User: The target is a Bacillota protein of the ribosomal L7Ae/L30e/S12e/Gadd45 family: MNDSLLPSIGLARKAGKLILGFDAVSTACKNGTAALVLLSEDLSPKSRKEIVRIAQQYEIRWFDAPFQMGDIDRLLHKRAGILAVSDEGFVRMFLKHLPAHEKEDQTI

The starting minibinder is: SPSLRERVFRAIARRFPEPREVLEGYLEDYPGPNYFKSPEEILEFMRDFFEAMGLEEKIEEMERVVRRVVAQQ

This is the structural model for those sequences.
Amino acid sequence: MNDSLLPSIGLARKAGKLILGFDAVSTACKNGTAALVLLSEDLSPKSRKEIVRIAQQYEIRWFDAPFQMGDIDRLLHKRAGILAVSDEGFVRMFLKHLPAHEKEDQTI
Amino acid sequence: SPSLRERVFRAIARRFPEPREVLEGYLEDYPGPNYFKSPEEILEFMRDFFEAMGLEEKIEEMERVVRRVVAQQ
């Protein structure tokens, strides 16, 4: 398993730009502080459906991302399957690690 | 002995005040495994991080620092 995604998550956390967990991310979507939502591969279908509905309702971009809840636990010492970033600069950093569709539209 | 990741993050923190607290805090709080497979991955990561921090004008100097650290082992 790769990747630069996990260190990116760690840096975003230390910069005060990472939001963790269903309740906190849901609140951030509703109050407009979430800029991007990322969902783990092993998030339960029920939790995924509910957070996606909220992200869509409040027009927050979201993606399934290539990490497991265990990766977050190992990195941050907190288990989470739902993350949000609150800073647009970090949004660009995270988007580079998402699946292959992004390479078809790269601007540079 | 410290990993390449740790040496790079510390060198960048020493040279650039803007990301210093973030990089030092990361190393203190998240000592886990080195996720980078090569010096090229570290360089690209630091470029992305500098862009995220709004430090585009300092990227060339940052890259020189990283390359120096890579060359010293």

How does it sit?

Reply: Binder helices 2 and 3 and the loop between them cover a largely nonpolar target patch around P7, L11, F90 and M93. Binder D29 and D48 form salt bridges with target K14 and K96, respectively. All structures and outcomes here are computed, so real binding may differ.

User: What does E57A do in the first round?

Reply: Predicted binding is essentially unchanged. Neither glutamate nor alanine at this helix 4 position keeps contact with the target, and the starting design remains the incumbent.

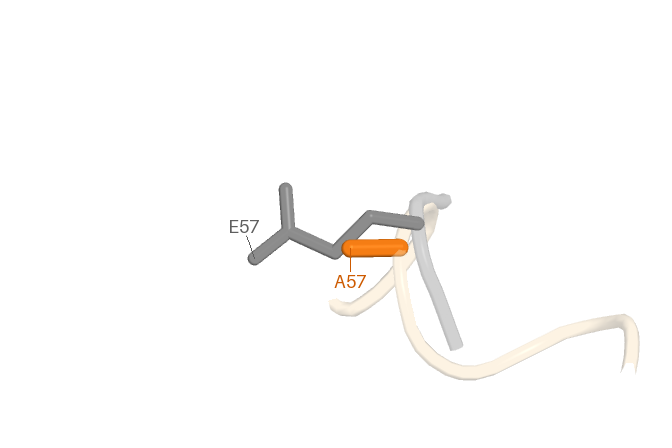
E57A with no target residue nearby; close-ups show old side chains in gray, new ones in orange and target residues in blue. The close-ups each come from a single predicted structure, whose polar contacts are dashed; the discussion ignores those that don't recur across predictions.

User: And F36Y with A52L?

Reply: The pair ranks far worse, with no reliable pose. Originally, loop residue F36 rests on target P7, and helix 3's A52 on target G89, F90 and M93. Leucine may overfill that space, though the tyrosine could also contribute.

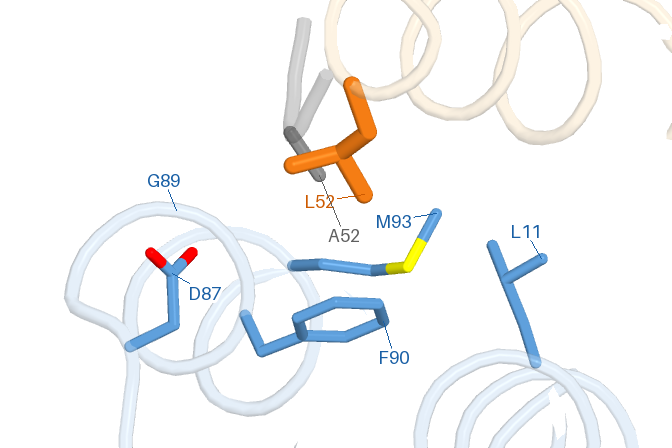
A52L beside target G89, F90 and M93.

User: What about F45K with F49Y?

Reply: Predicted binding is weaker. In helix 3, K45 gains hydrogen bonds to target S8, H97 and the S4 backbone but gives up M93, while Y49 loses target L11. The polar gains apparently cannot offset the lost nonpolar packing, though neither substitution is tested alone.

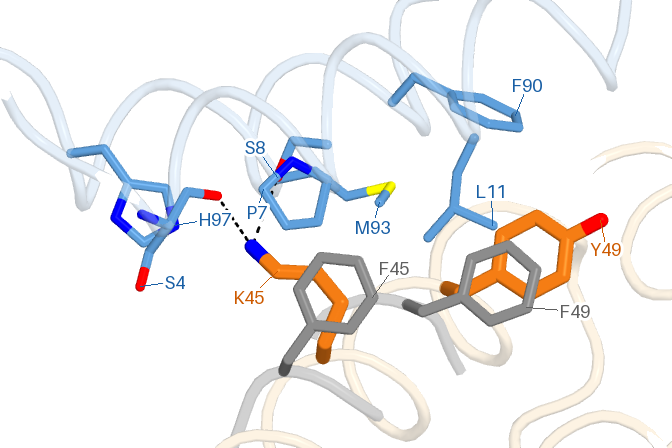
F45K and F49Y near target S8, L11 and M93.

User: How do A52I and M53I fare?

Reply: They are predicted to destabilize the complex severely, leaving its arrangement uncertain. Both original residues lie against target F90. Isoleucine branches close to the backbone and may fit poorly there.

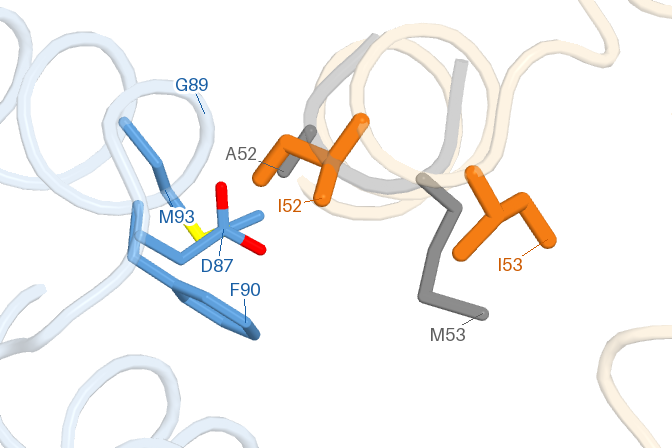
A52I and M53I near target G89, F90 and M93.

User: And M53K with E56I?

Reply: This ranks worse. K53 loses methionine's contact with target F90, and binder A52 loses F90 too. Position 56, in helix 4, has no lasting contact either way, so suspicion falls on the charge replacing a nonpolar side chain.

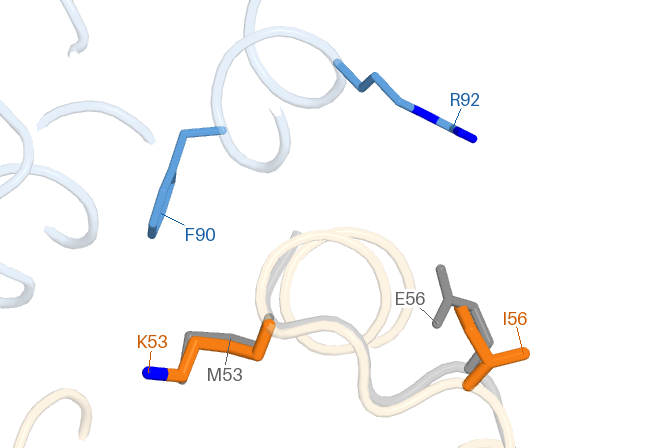
M53K and E56I near target F90 and R92.

User: What does M53R do alone?

Reply: It is predicted to impair binding. Arginine leaves target F90 and only grazes A15, although binder F45 picks up target S4. Methionine's flexible, uncharged side chain seems better suited to the aromatic ring.

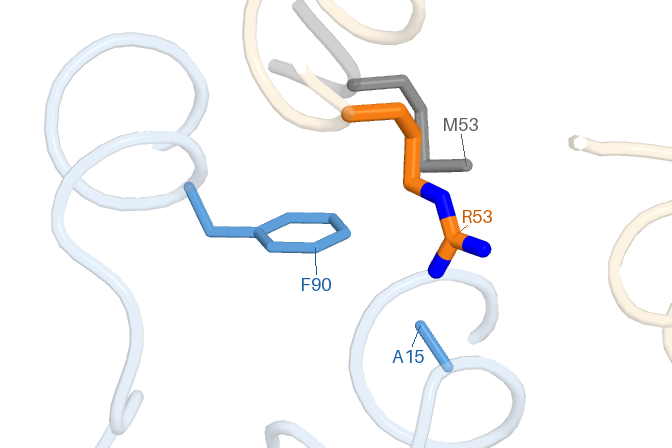
M53R with target A15 and F90.

User: What about F49L with I59L?

Reply: Predicted binding weakens. L49 keeps target L11 but no longer reaches F90 or M93, and binder M53 also loses F90. Position 59, in helix 4, stays off the interface, so the missing ring is the likelier cause.

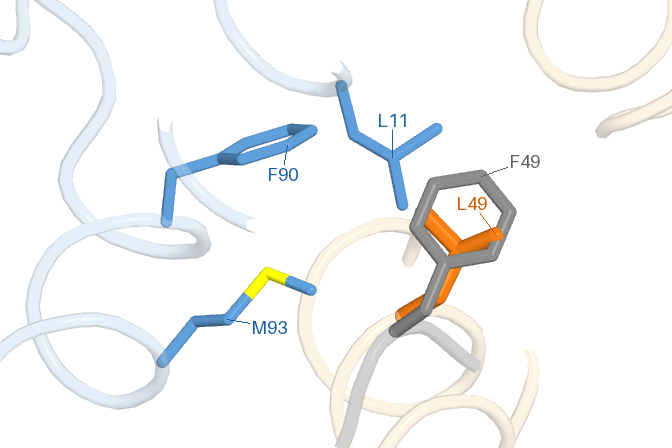
F49L with target L11, F90 and M93.

User: And A52T?

Reply: It ranks far worse, and the binder has no dependable placement. Even this modest enlargement appears too much against target G89, F90 and M93. That fits the leucine and isoleucine results, suggesting a space just large enough for alanine.

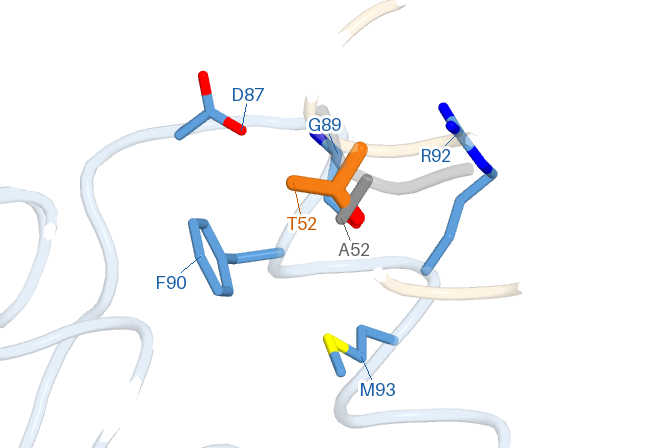
A52T beside target G89, F90 and M93.

User: How do the loop substitutions Y30I and Y35P fare?

Reply: They rank about level with the incumbent, which stays. I30 holds target G10, K14 and L75 but loses L76, while P35 keeps target P7 and loses L6. Smaller nonpolar side chains seem to preserve enough packing.

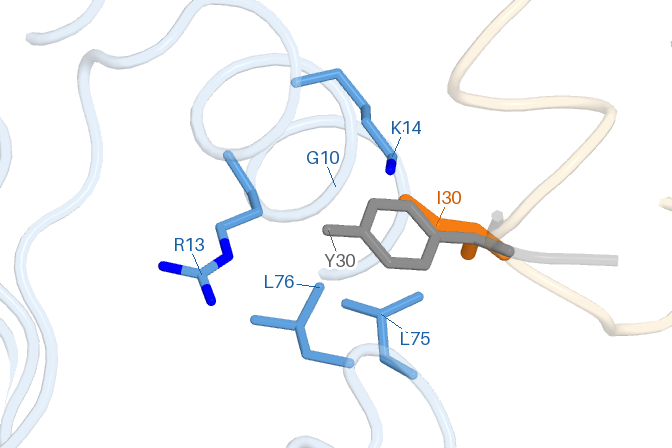
Y30I with target G10, K14, L75 and L76.

User: What does L23Y do?

Reply: It is predicted to impair binding greatly, and no convincing pose emerges. L23, in helix 2, only brushes target L11, so lost contact explains little. Tyrosine might crowd the interface or disturb the binder's own packing.

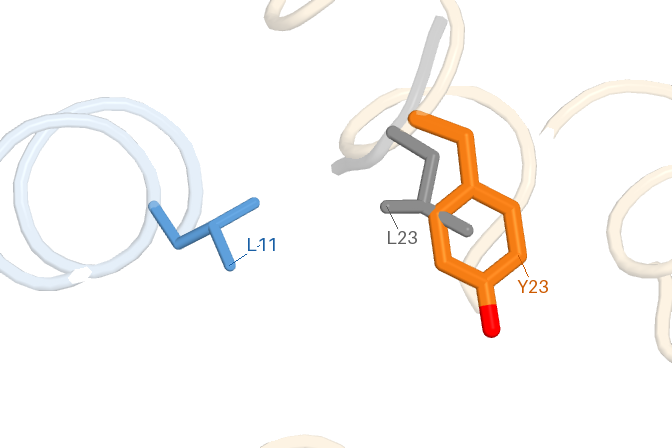
L23Y near target L11.

User: And Y30V?

Reply: Predicted binding is weaker. Valine keeps target L75 but loses G10, K14 and L76, although binder Y35 gains target D3. It is probably too short to span the surface that tyrosine, and largely isoleucine, can cover.

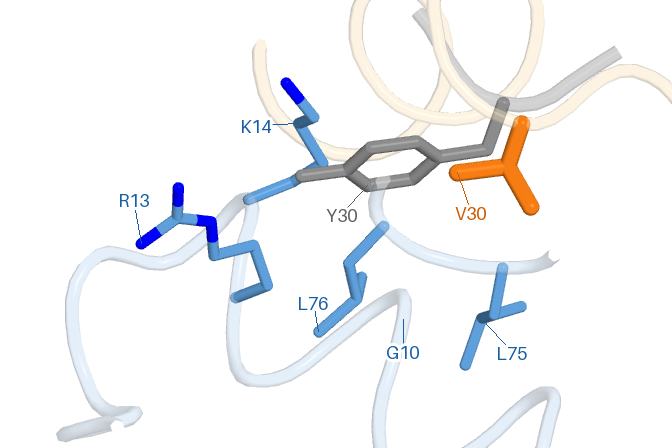
Y30V with target G10, K14, L75 and L76.

User: What about E21R?

Reply: It is predicted to improve binding and becomes the incumbent. Neither side chain at this helix 2 position steadily touches the target, so contacts do not explain the gain from reversing the charge.

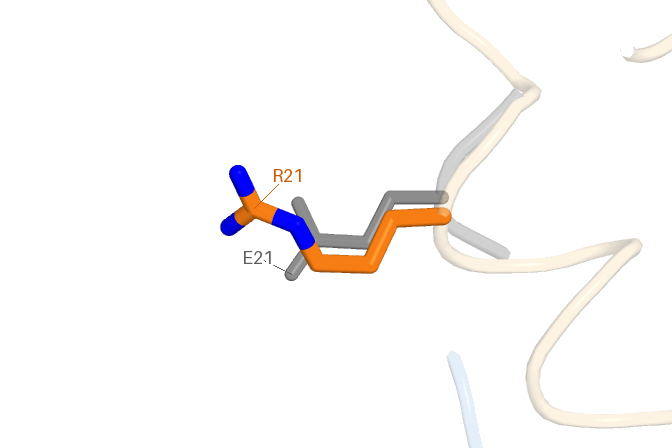
E21R, with no target residue close enough to draw.

User: What does F45H do on that background?

Reply: It ranks better and is carried forward. Histidine keeps target S4, P7, S8 and L11 but releases M93. Binder Y30 gains target R13 and F36 gains S4, while binder V22 loses target L11 and A52 loses G89. A smaller, more polar ring may suit the neighboring serines.

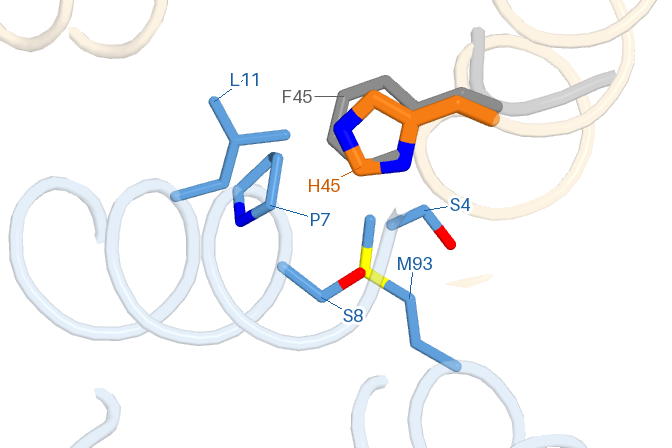
F45H with target S4, P7, S8, L11 and M93.

User: And F9Y?

Reply: Predicted binding hardly changes, so the incumbent stays. In helix 1, tyrosine turns a glancing touch on target L11 into packing, but binder H45 loses target S8 and L11. The changes may cancel.

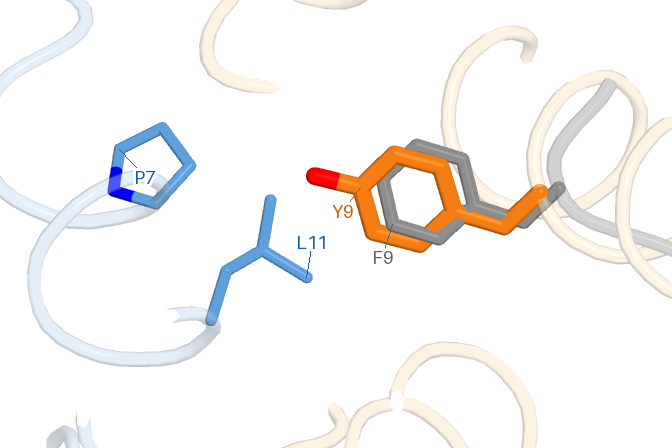
F9Y near target P7 and L11.

User: What about R14E?

Reply: It ranks about the same and is not kept. This helix 1 position has no persistent target contact with either charge.

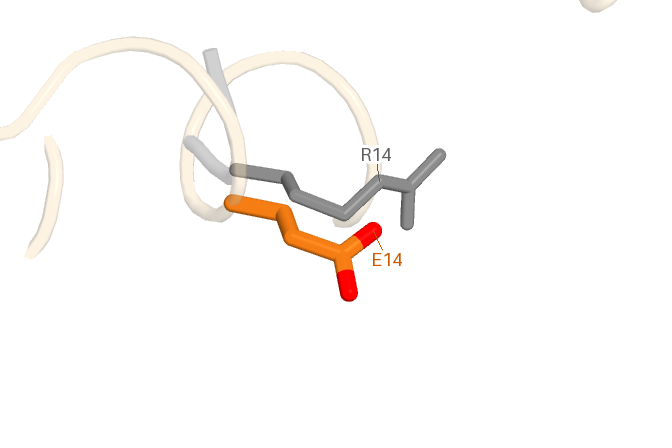
R14E, with no target residue in drawing range.

User: How does F9Y fare together with R5F?

Reply: The pair is predicted to stabilize the complex and becomes the incumbent. Y9 packs against target L11, binder V22 regains L11 as H45 loses it, and binder D29 adds packing on target K14. Since F9Y alone is neutral, R5F seems to matter, by itself or in combination. Position 5, in helix 1, makes no steady target contact before or after, so its influence is presumably indirect.

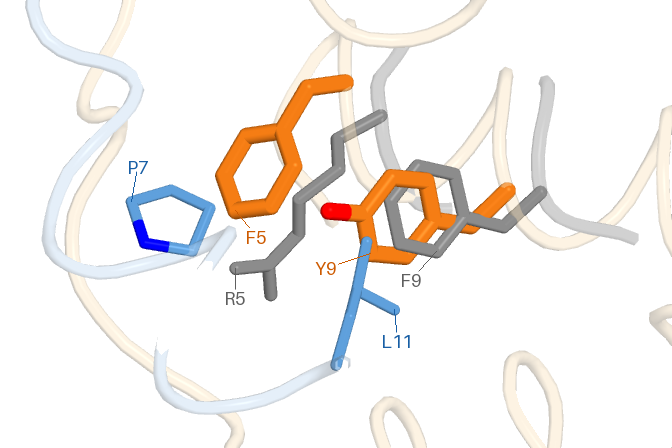
R5F and F9Y with target P7 and L11.

User: And V22I with H45F?

Reply: Predicted binding is much weaker. The restored F45 reaches target L11 and M93, but I22, in helix 2, loses L11 while keeping K14 and A15. Binder Y9, D29 and F49 lose packing on target L11, K14 and M93, respectively. The larger residues may compete for room around L11, though their effects cannot be separated here.

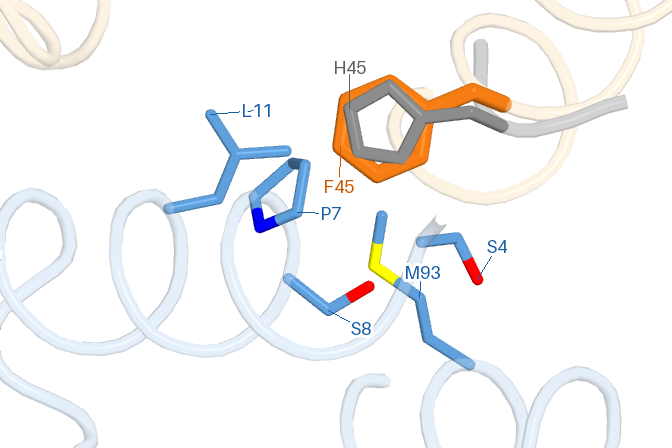
H45F with target S4, P7, S8, L11 and M93.

User: Which design is best overall?

Reply: The one carrying R5F, F9Y, E21R and F45H, which ranks far better than the start and has a confidently predicted interface: SPSLFERVYRAIARRFPEPRRVLEGYLEDYPGPNYFKSPEEILEHMRDFFEAMGLEEKIEEMERVVRRVVAQQ

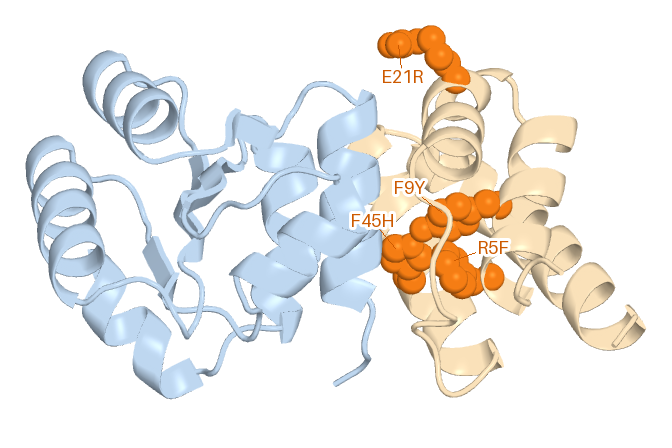
The final complex, with the target pale blue, the binder pale orange and side chains that differ from the start as orange spheres.

User: What does this target want from a binder?

Reply: The predictions favor nonpolar cover over target P7 and L11, supplied by binder Y9, V22, Y26, Y35, F36 and F49. Around target F90, they favor phenylalanine at binder position 49, alanine at 52 and methionine at 53. Binder position 45 does best with histidine beside target S4 and S8, while position 30 appears to need enough length to span target G10, K14 and L75.

At the rim, binder D29 pairs with target K14, E44 and D48 with target K96, and K37 with target D3, though no round tests these salt bridges. Binder F5 and R21 accompany predicted gains without steady target contact.

The predictions argue against enlarging binder position 52, placing tyrosine at 23, putting a positive charge at 53 or shortening 30 to valine. With less certainty, they also disfavor replacing F49 or combining isoleucine at 22 with phenylalanine at 45.